Target, a bacterial NIPSNAP domain-containing protein: MVYLQASIKLRPGTLPQFVSLLNQLTPLVGKHGWKLLGSYASAIGRLNTVVDLWELPDPNALQAALSDPEMQKFAPQINEVIEDETLALLMKLPIG

Starting design, an 84-residue minibinder: SLAQKALAALLGVPPTRRAFKWFLSIARQSRGISRRLKRRGREFYRRFRERMAAEGEELSEEERAALDRKLAEVLALPVVEDEQ

Here is the predicted structure of the unmutated complex.
Amino acid sequence: MVYLQASIKLRPGTLPQFVSLLNQLTPLVGKHGWKLLGSYASAIGRLNTVVDLWELPDPNALQAALSDPEMQKFAPQINEVIEDETLALLMKLPIG
Amino acid sequence: SLAQKALAALLGVPPTRRAFKWFLSIARQSRGISRRLKRRGREFYRRFRERMAAEGEELSEEERAALDRKLAEVLALPVVEDEQ
């Protein structure tokens, strides 16, 4: 399992559009084994910031999703909502 | 390493703007990168630029400069061995 954190800077005022977009994208990337573990908007700190956590079966799932024409159709909508993205790869700690 | 596998996977997609930006985002945070991934990253950027030109699109001067700087940072990372 691979864990992906996306730190997202939204364009001002686009949080509702982001939520709608995420709801549409989640089932599409789900075909490639992506699972949304959580999506969290800043309550305190930087405004217009969202952190998404994803579980992927392996790094090839990145390639599969980005190569999918259905996902590529969303590029204009993504650009209208998301100003920037910073990705991190995470490992799950073995905690009980 | 997991980072090198993710970078290799990203460089295997069509050379879109988003794919290259994701590659840069992960690679820039790496402690080192293989010679092969550096070469593939340069080639991916070239193909991305060619694709944009073929589609009649241009990067703004600001975006081009930002991508050039980020790629230069990646190419300057310490060289590490390729993952098997």

The target's site has a helical part, including P59, L62, Q63, L66, S67 and I78, and a strand part, including E85, L87 and L89. The binder's first helix and the following loop lie along the target from P59 to S67. From its second helix, R18 forms a salt bridge with target E85, W22 rests against target W34, L66 and L87, and S25 and Q29 hydrogen-bond to the backbone of target L87.

All structures and outcomes here are computed, not measured. Each variant is built on the best design so far, called the reference, and edits always name binder residues.

## Variant 1: A9Y/G12S

How does A9Y/G12S alter the interaction between binder and target?

Result: The predicted interaction is diminished. In the first helix, A9 only grazes target P59, N60 and Q63, whereas tyrosine presses against all three. However, serine loses the backbone hydrogen bond from G12 to target Q63, and binder K5 leaves P59. Either edit could be responsible, and neither is kept.

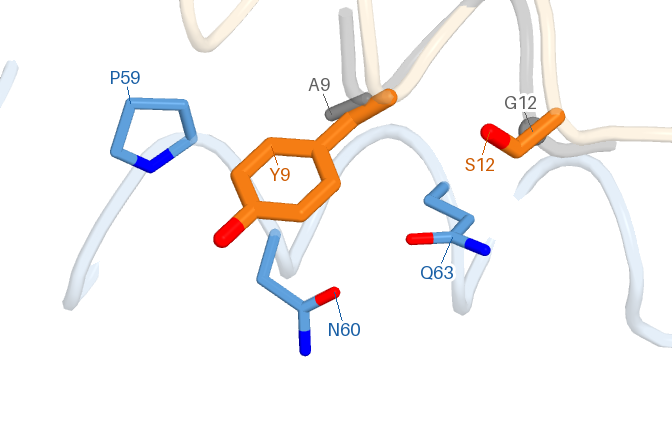
A9Y/G12S beside target P59, N60 and Q63, with old side chains in gray, new ones in orange and target residues in blue. These views use one predicted model apiece and draw its polar contacts as dashes; the description keeps to bonds found in a majority of the models.

## Variant 2: A6V/G12A

Does A6V/G12A affect how the binder binds the target?

Result: It seems to: predicted binding improves, and this becomes the reference. In the first helix, valine firms up alanine's faint contacts with target P59 and L89, while A12 adds packing against target Q63. Binder W22 gains packing against target E85, and binder L2 leaves L89. A little more nonpolar bulk may fill the interface better, though neither edit can be credited alone.

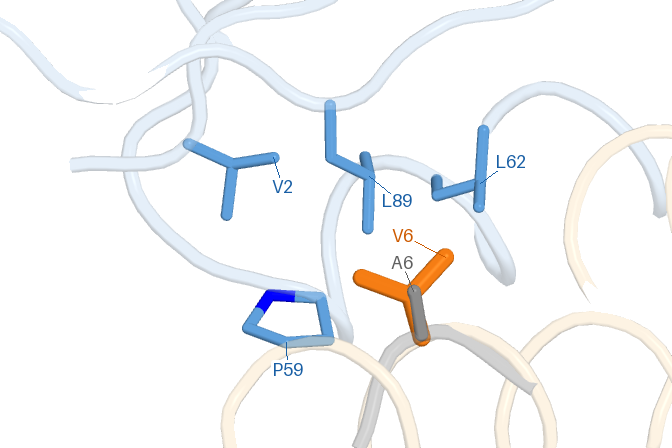
A6V with target V2, P59, L62 and L89.

## Variant 3: V13A

Any binding penalty from V13A?

Result: None; it's a predicted bonus, and the edit joins the reference. Alanine preserves this loop position's contacts with target Q63 and L66. Meanwhile, binder V6 now reaches target L62, and binder A19 reaches L66. The smaller side chain probably lets both helices settle closer.

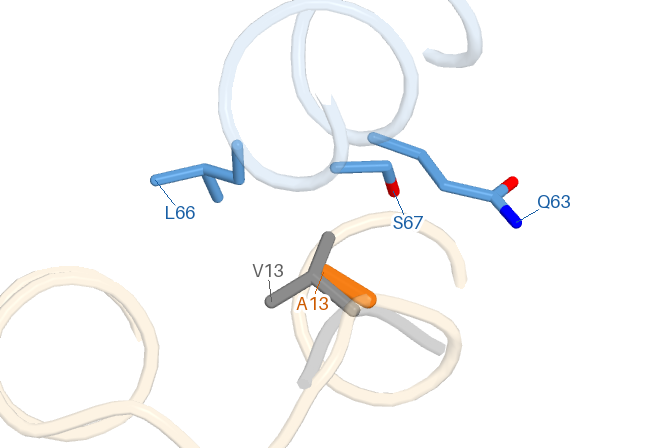
V13A with target Q63, L66 and S67.

## Variant 4: A3L/L67F

How does A3L/L67F compare with the reference?

Result: It probably matches the reference, which stays. Leucine at position 3 only brushes target L89, as alanine does, and position 67, in the binder's fourth helix, has no lasting target contact with either side chain. Binder L2 picks up target P59, while binder I26 loses L89.

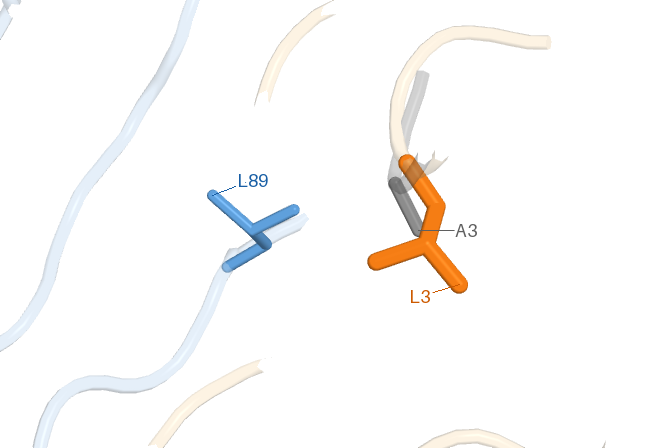
A3L beside target L89.

## Variant 5: K5G

What does K5G do to the interaction?

Result: It leaves the predicted interaction essentially unaltered and is not kept. Lysine in the first helix leans on target P59, which glycine scarcely reaches, so that contact appears to contribute little.

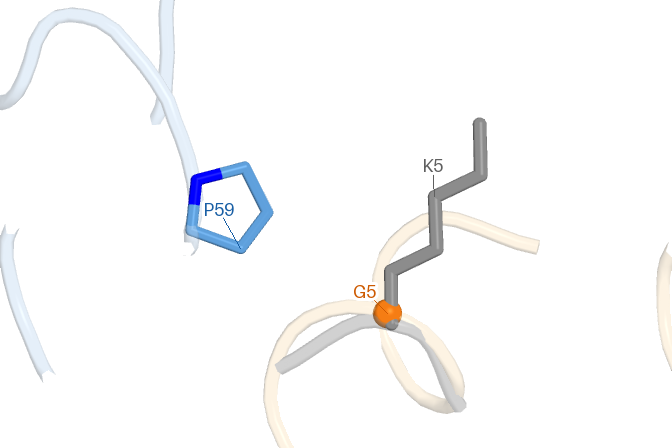
K5G beside target P59.

## Variant 6: K5A

Does K5A affect binding?

Result: It doesn't appear to in the predictions, so K5 stays. Alanine meets target P59 as lysine does. Together with the glycine variant, this suggests that position 5 needs neither length nor positive charge.

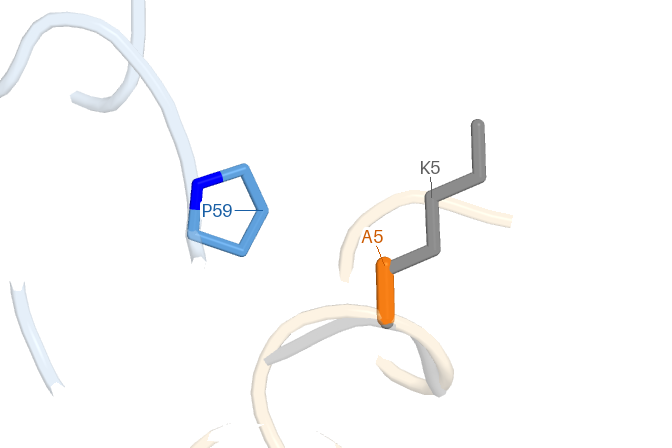
K5A beside target P59.

## Variant 7: R18F

Any binding penalty from R18F?

Result: Yes, a predicted penalty, so R18 stays. Arginine in the second helix lies against target L66 and I78 and pairs with negatively charged E85. Phenylalanine touches target A75 and I78 but cannot form the salt bridge, and binder A19 also loses L66. Nonpolar contact seems a poor substitute for arginine's mix of charge and reach.

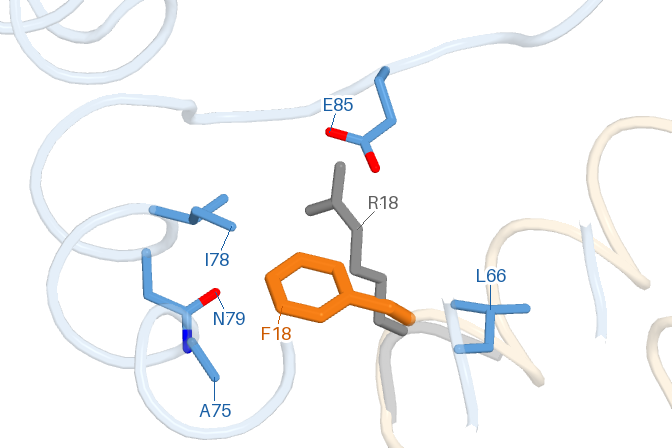
R18F with target L66, A75, I78, N79 and E85.

## Variant 8: L10D

How does L10D fare against the reference?

Result: It is predicted to underperform by a wide margin and is dropped. Leucine in the first helix gives target L62 a nonpolar partner. Aspartate touches both L62 and L66, but burying a charge against leucines is probably costly. Binder V6 also loses L62, and binder A13 loses target Q63.

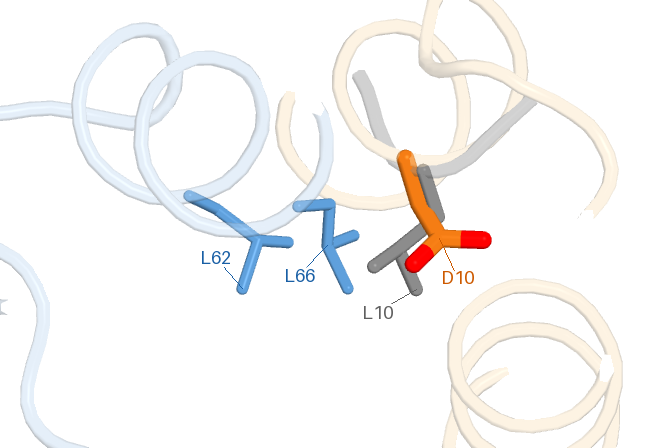
L10D with target L62 and L66.

## Variant 9: A19E

How does A19E alter the interaction?

Result: The modelled interaction is greatly diminished, so A19 stays. Both side chains meet target L66 from the second helix, but glutamate brings bulk and charge to a nonpolar spot. Binder V6, A13 and I26 lose target L62, Q63 and L89, respectively, as though the surfaces were wedged apart.

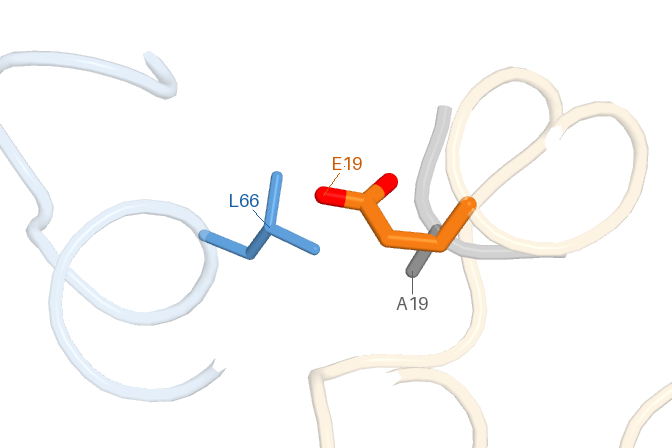
A19E beside target L66.

## Variant 10: A9I

Does A9I change how the binder binds?

Result: Apparently not: predicted binding is about the same, and A9 stays. Isoleucine extends alanine's contact with target P59 to N60 and Q63. Binder R51 gains a hydrogen bond to target Q72, and binder K70 a salt bridge to target D84. Binder K5, V6 and A12 all lose packing, which may cancel those gains.

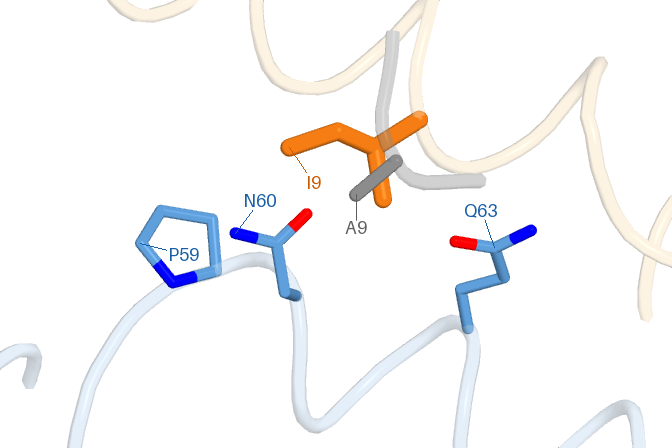
A9I with target P59, N60 and Q63.

## Variant 11: K5I/A9Q

Any binding penalty from K5I/A9Q?

Result: Yes, a penalty is predicted, and both edits are dropped. Both positions retain target P59, and glutamine adds target N60 and Q63, hydrogen-bonding to N60. Binder R51 also bonds to target Q72. Yet binder L10 loses target L62, and binder A13 loses Q63. These losses may matter more, though the edits' effects cannot be separated.

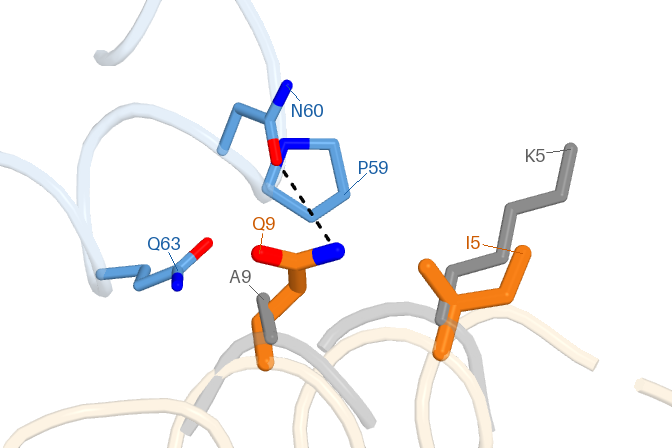
K5I/A9Q with target P59, N60 and Q63.

## Variant 12: I26L

How does I26L measure up to the reference?

Result: It probably matches the reference, so I26 stays. Isoleucine in the second helix covers target L87 and L89, while leucine covers L87 and A88, and binder A13 slips off target Q63. This strand surface seems to accept either nonpolar shape.

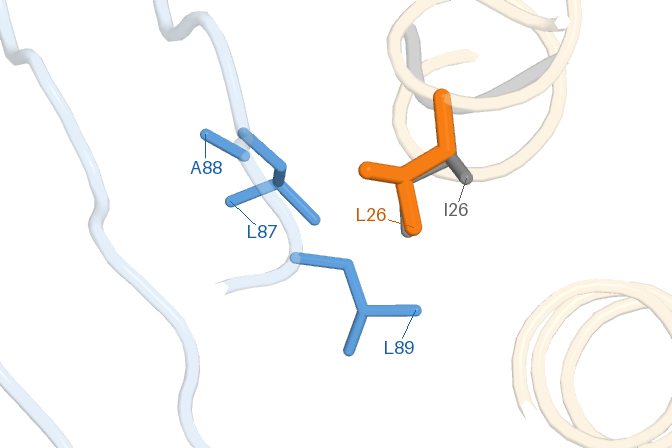
I26L with target L87, A88 and L89.

## Variant 13: A9M

What does A9M do to the interaction?

Result: The predicted interaction is diminished, and the reference stands. Methionine spreads beyond target P59 to N60, L62 and Q63, and binder R17 and K70 gain contacts elsewhere. But binder V6 and L10 both lose L62, and binder K5 loses P59. Methionine may displace better packing than it supplies.

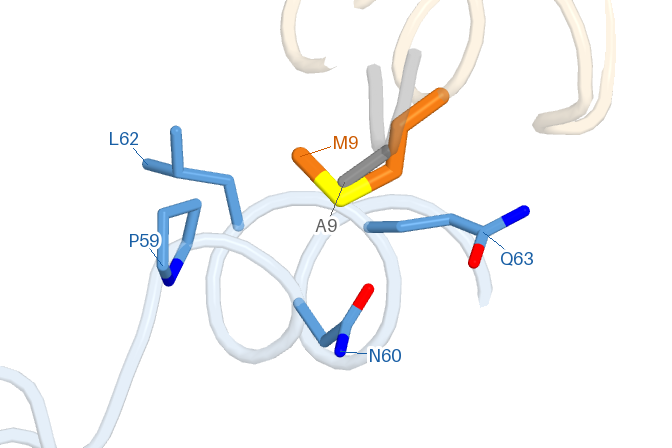
A9M with target P59, N60, L62 and Q63.

## Variant 14: A19M/R51F

Does A19M/R51F affect binding?

Result: It seems to: predicted binding weakens sharply, and neither edit is kept. Methionine still meets target L66, but binder V6 and W22 lose target L62, and binder A13 loses target Q63. In the third helix, phenylalanine gives up arginine's faint contact with target Q72. Crowding at position 19 would fit A19E too, although R51F may contribute.

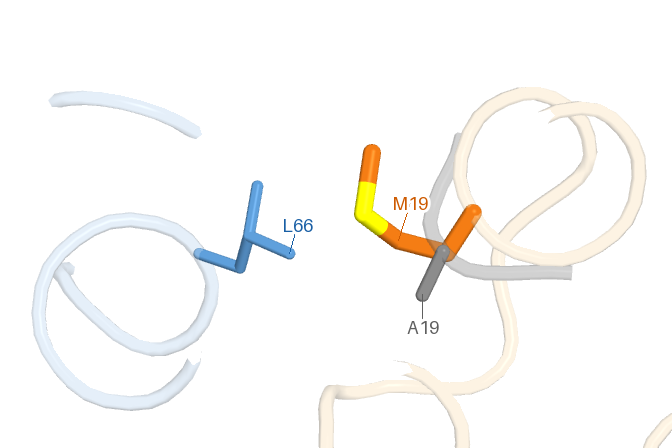
A19M beside target L66.

## Variant 15: A3R/R18K

Any binding penalty from A3R/R18K?

Result: Yes, a computed penalty, so the reference stands. R3 lies against target L89, which alanine only skims. K18 keeps target L66 and the salt bridge to E85 but loses I78. Charge alone may not suffice at position 18, though A3R could also be responsible.

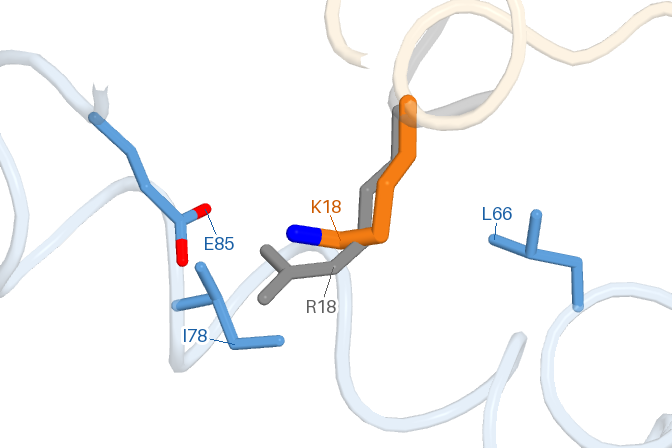
R18K with target L66, I78 and E85.

## Variant 16: L10F/A13E

How does L10F/A13E compare with the reference?

Result: It is predicted to underperform badly and is dropped. Phenylalanine adds target L66 to leucine's contact with L62. Glutamate retains alanine's contacts and hydrogen-bonds to target Q63 and S67. Despite these and other gains, binder K5 and V6 lose target P59, and V6 loses L62. Either larger side chain may push the first helix out of place.

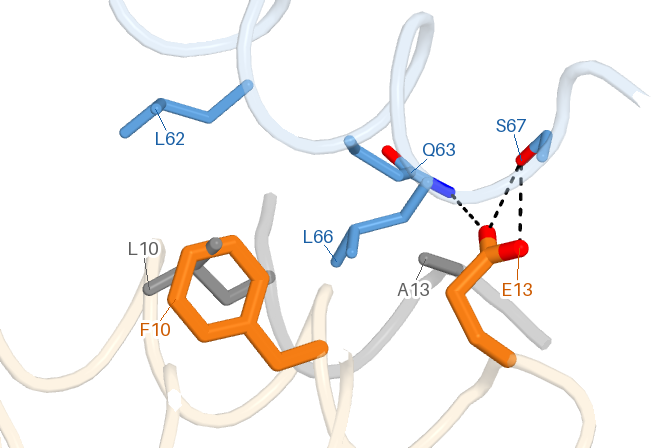
L10F/A13E with target L62, Q63, L66 and S67.

## What this target wants

The best design carries A6V/G12A/V13A and is predicted to bind far better than the start, with a confidently modelled interface.

Final design: SLAQKVLAALLAAPPTRRAFKWFLSIARQSRGISRRLKRRGREFYRRFRERMAAEGEELSEEERAALDRKLAEVLALPVVEDEQ

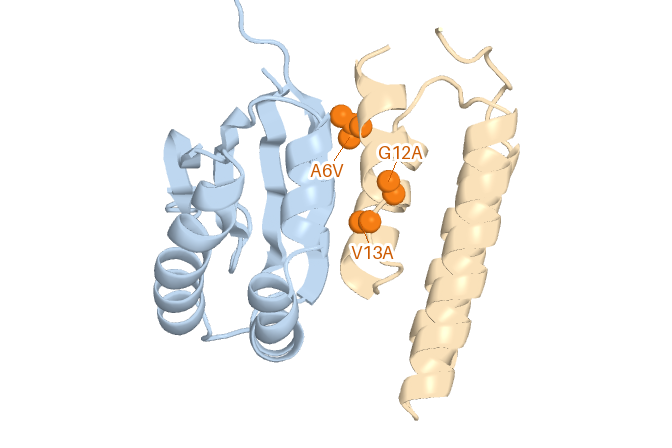
The final complex, with the target in pale blue, the binder in pale orange and the A6V/G12A/V13A side chains as orange spheres.

The predictions favor a close nonpolar fit over target P59, L62, L66 and L89. On the binder, that means medium-sized side chains at V6 and L10 and small ones at A13 and A19. Binder A12 sits against target Q63, though its benefit is never separated from that of V6.

In the second helix, the predictions favor R18, which both pairs with target E85 and packs against L66 and I78. Binder W22 spans target W34, L62, L66, E85 and L87, while binder S25 and Q29 hydrogen-bond to the L87 backbone. These three look central, but no variant tests them. Position 26 accepts isoleucine or leucine, and position 5 tolerates alanine or glycine.

The predictions argue against negative charge at positions 10 and 19, and probably against bulk at 13 and 19. Enlarging position 9 brings no gain in any variant. Above all, they favor preserving the packing around target L62 and L66 over adding contacts that disturb it.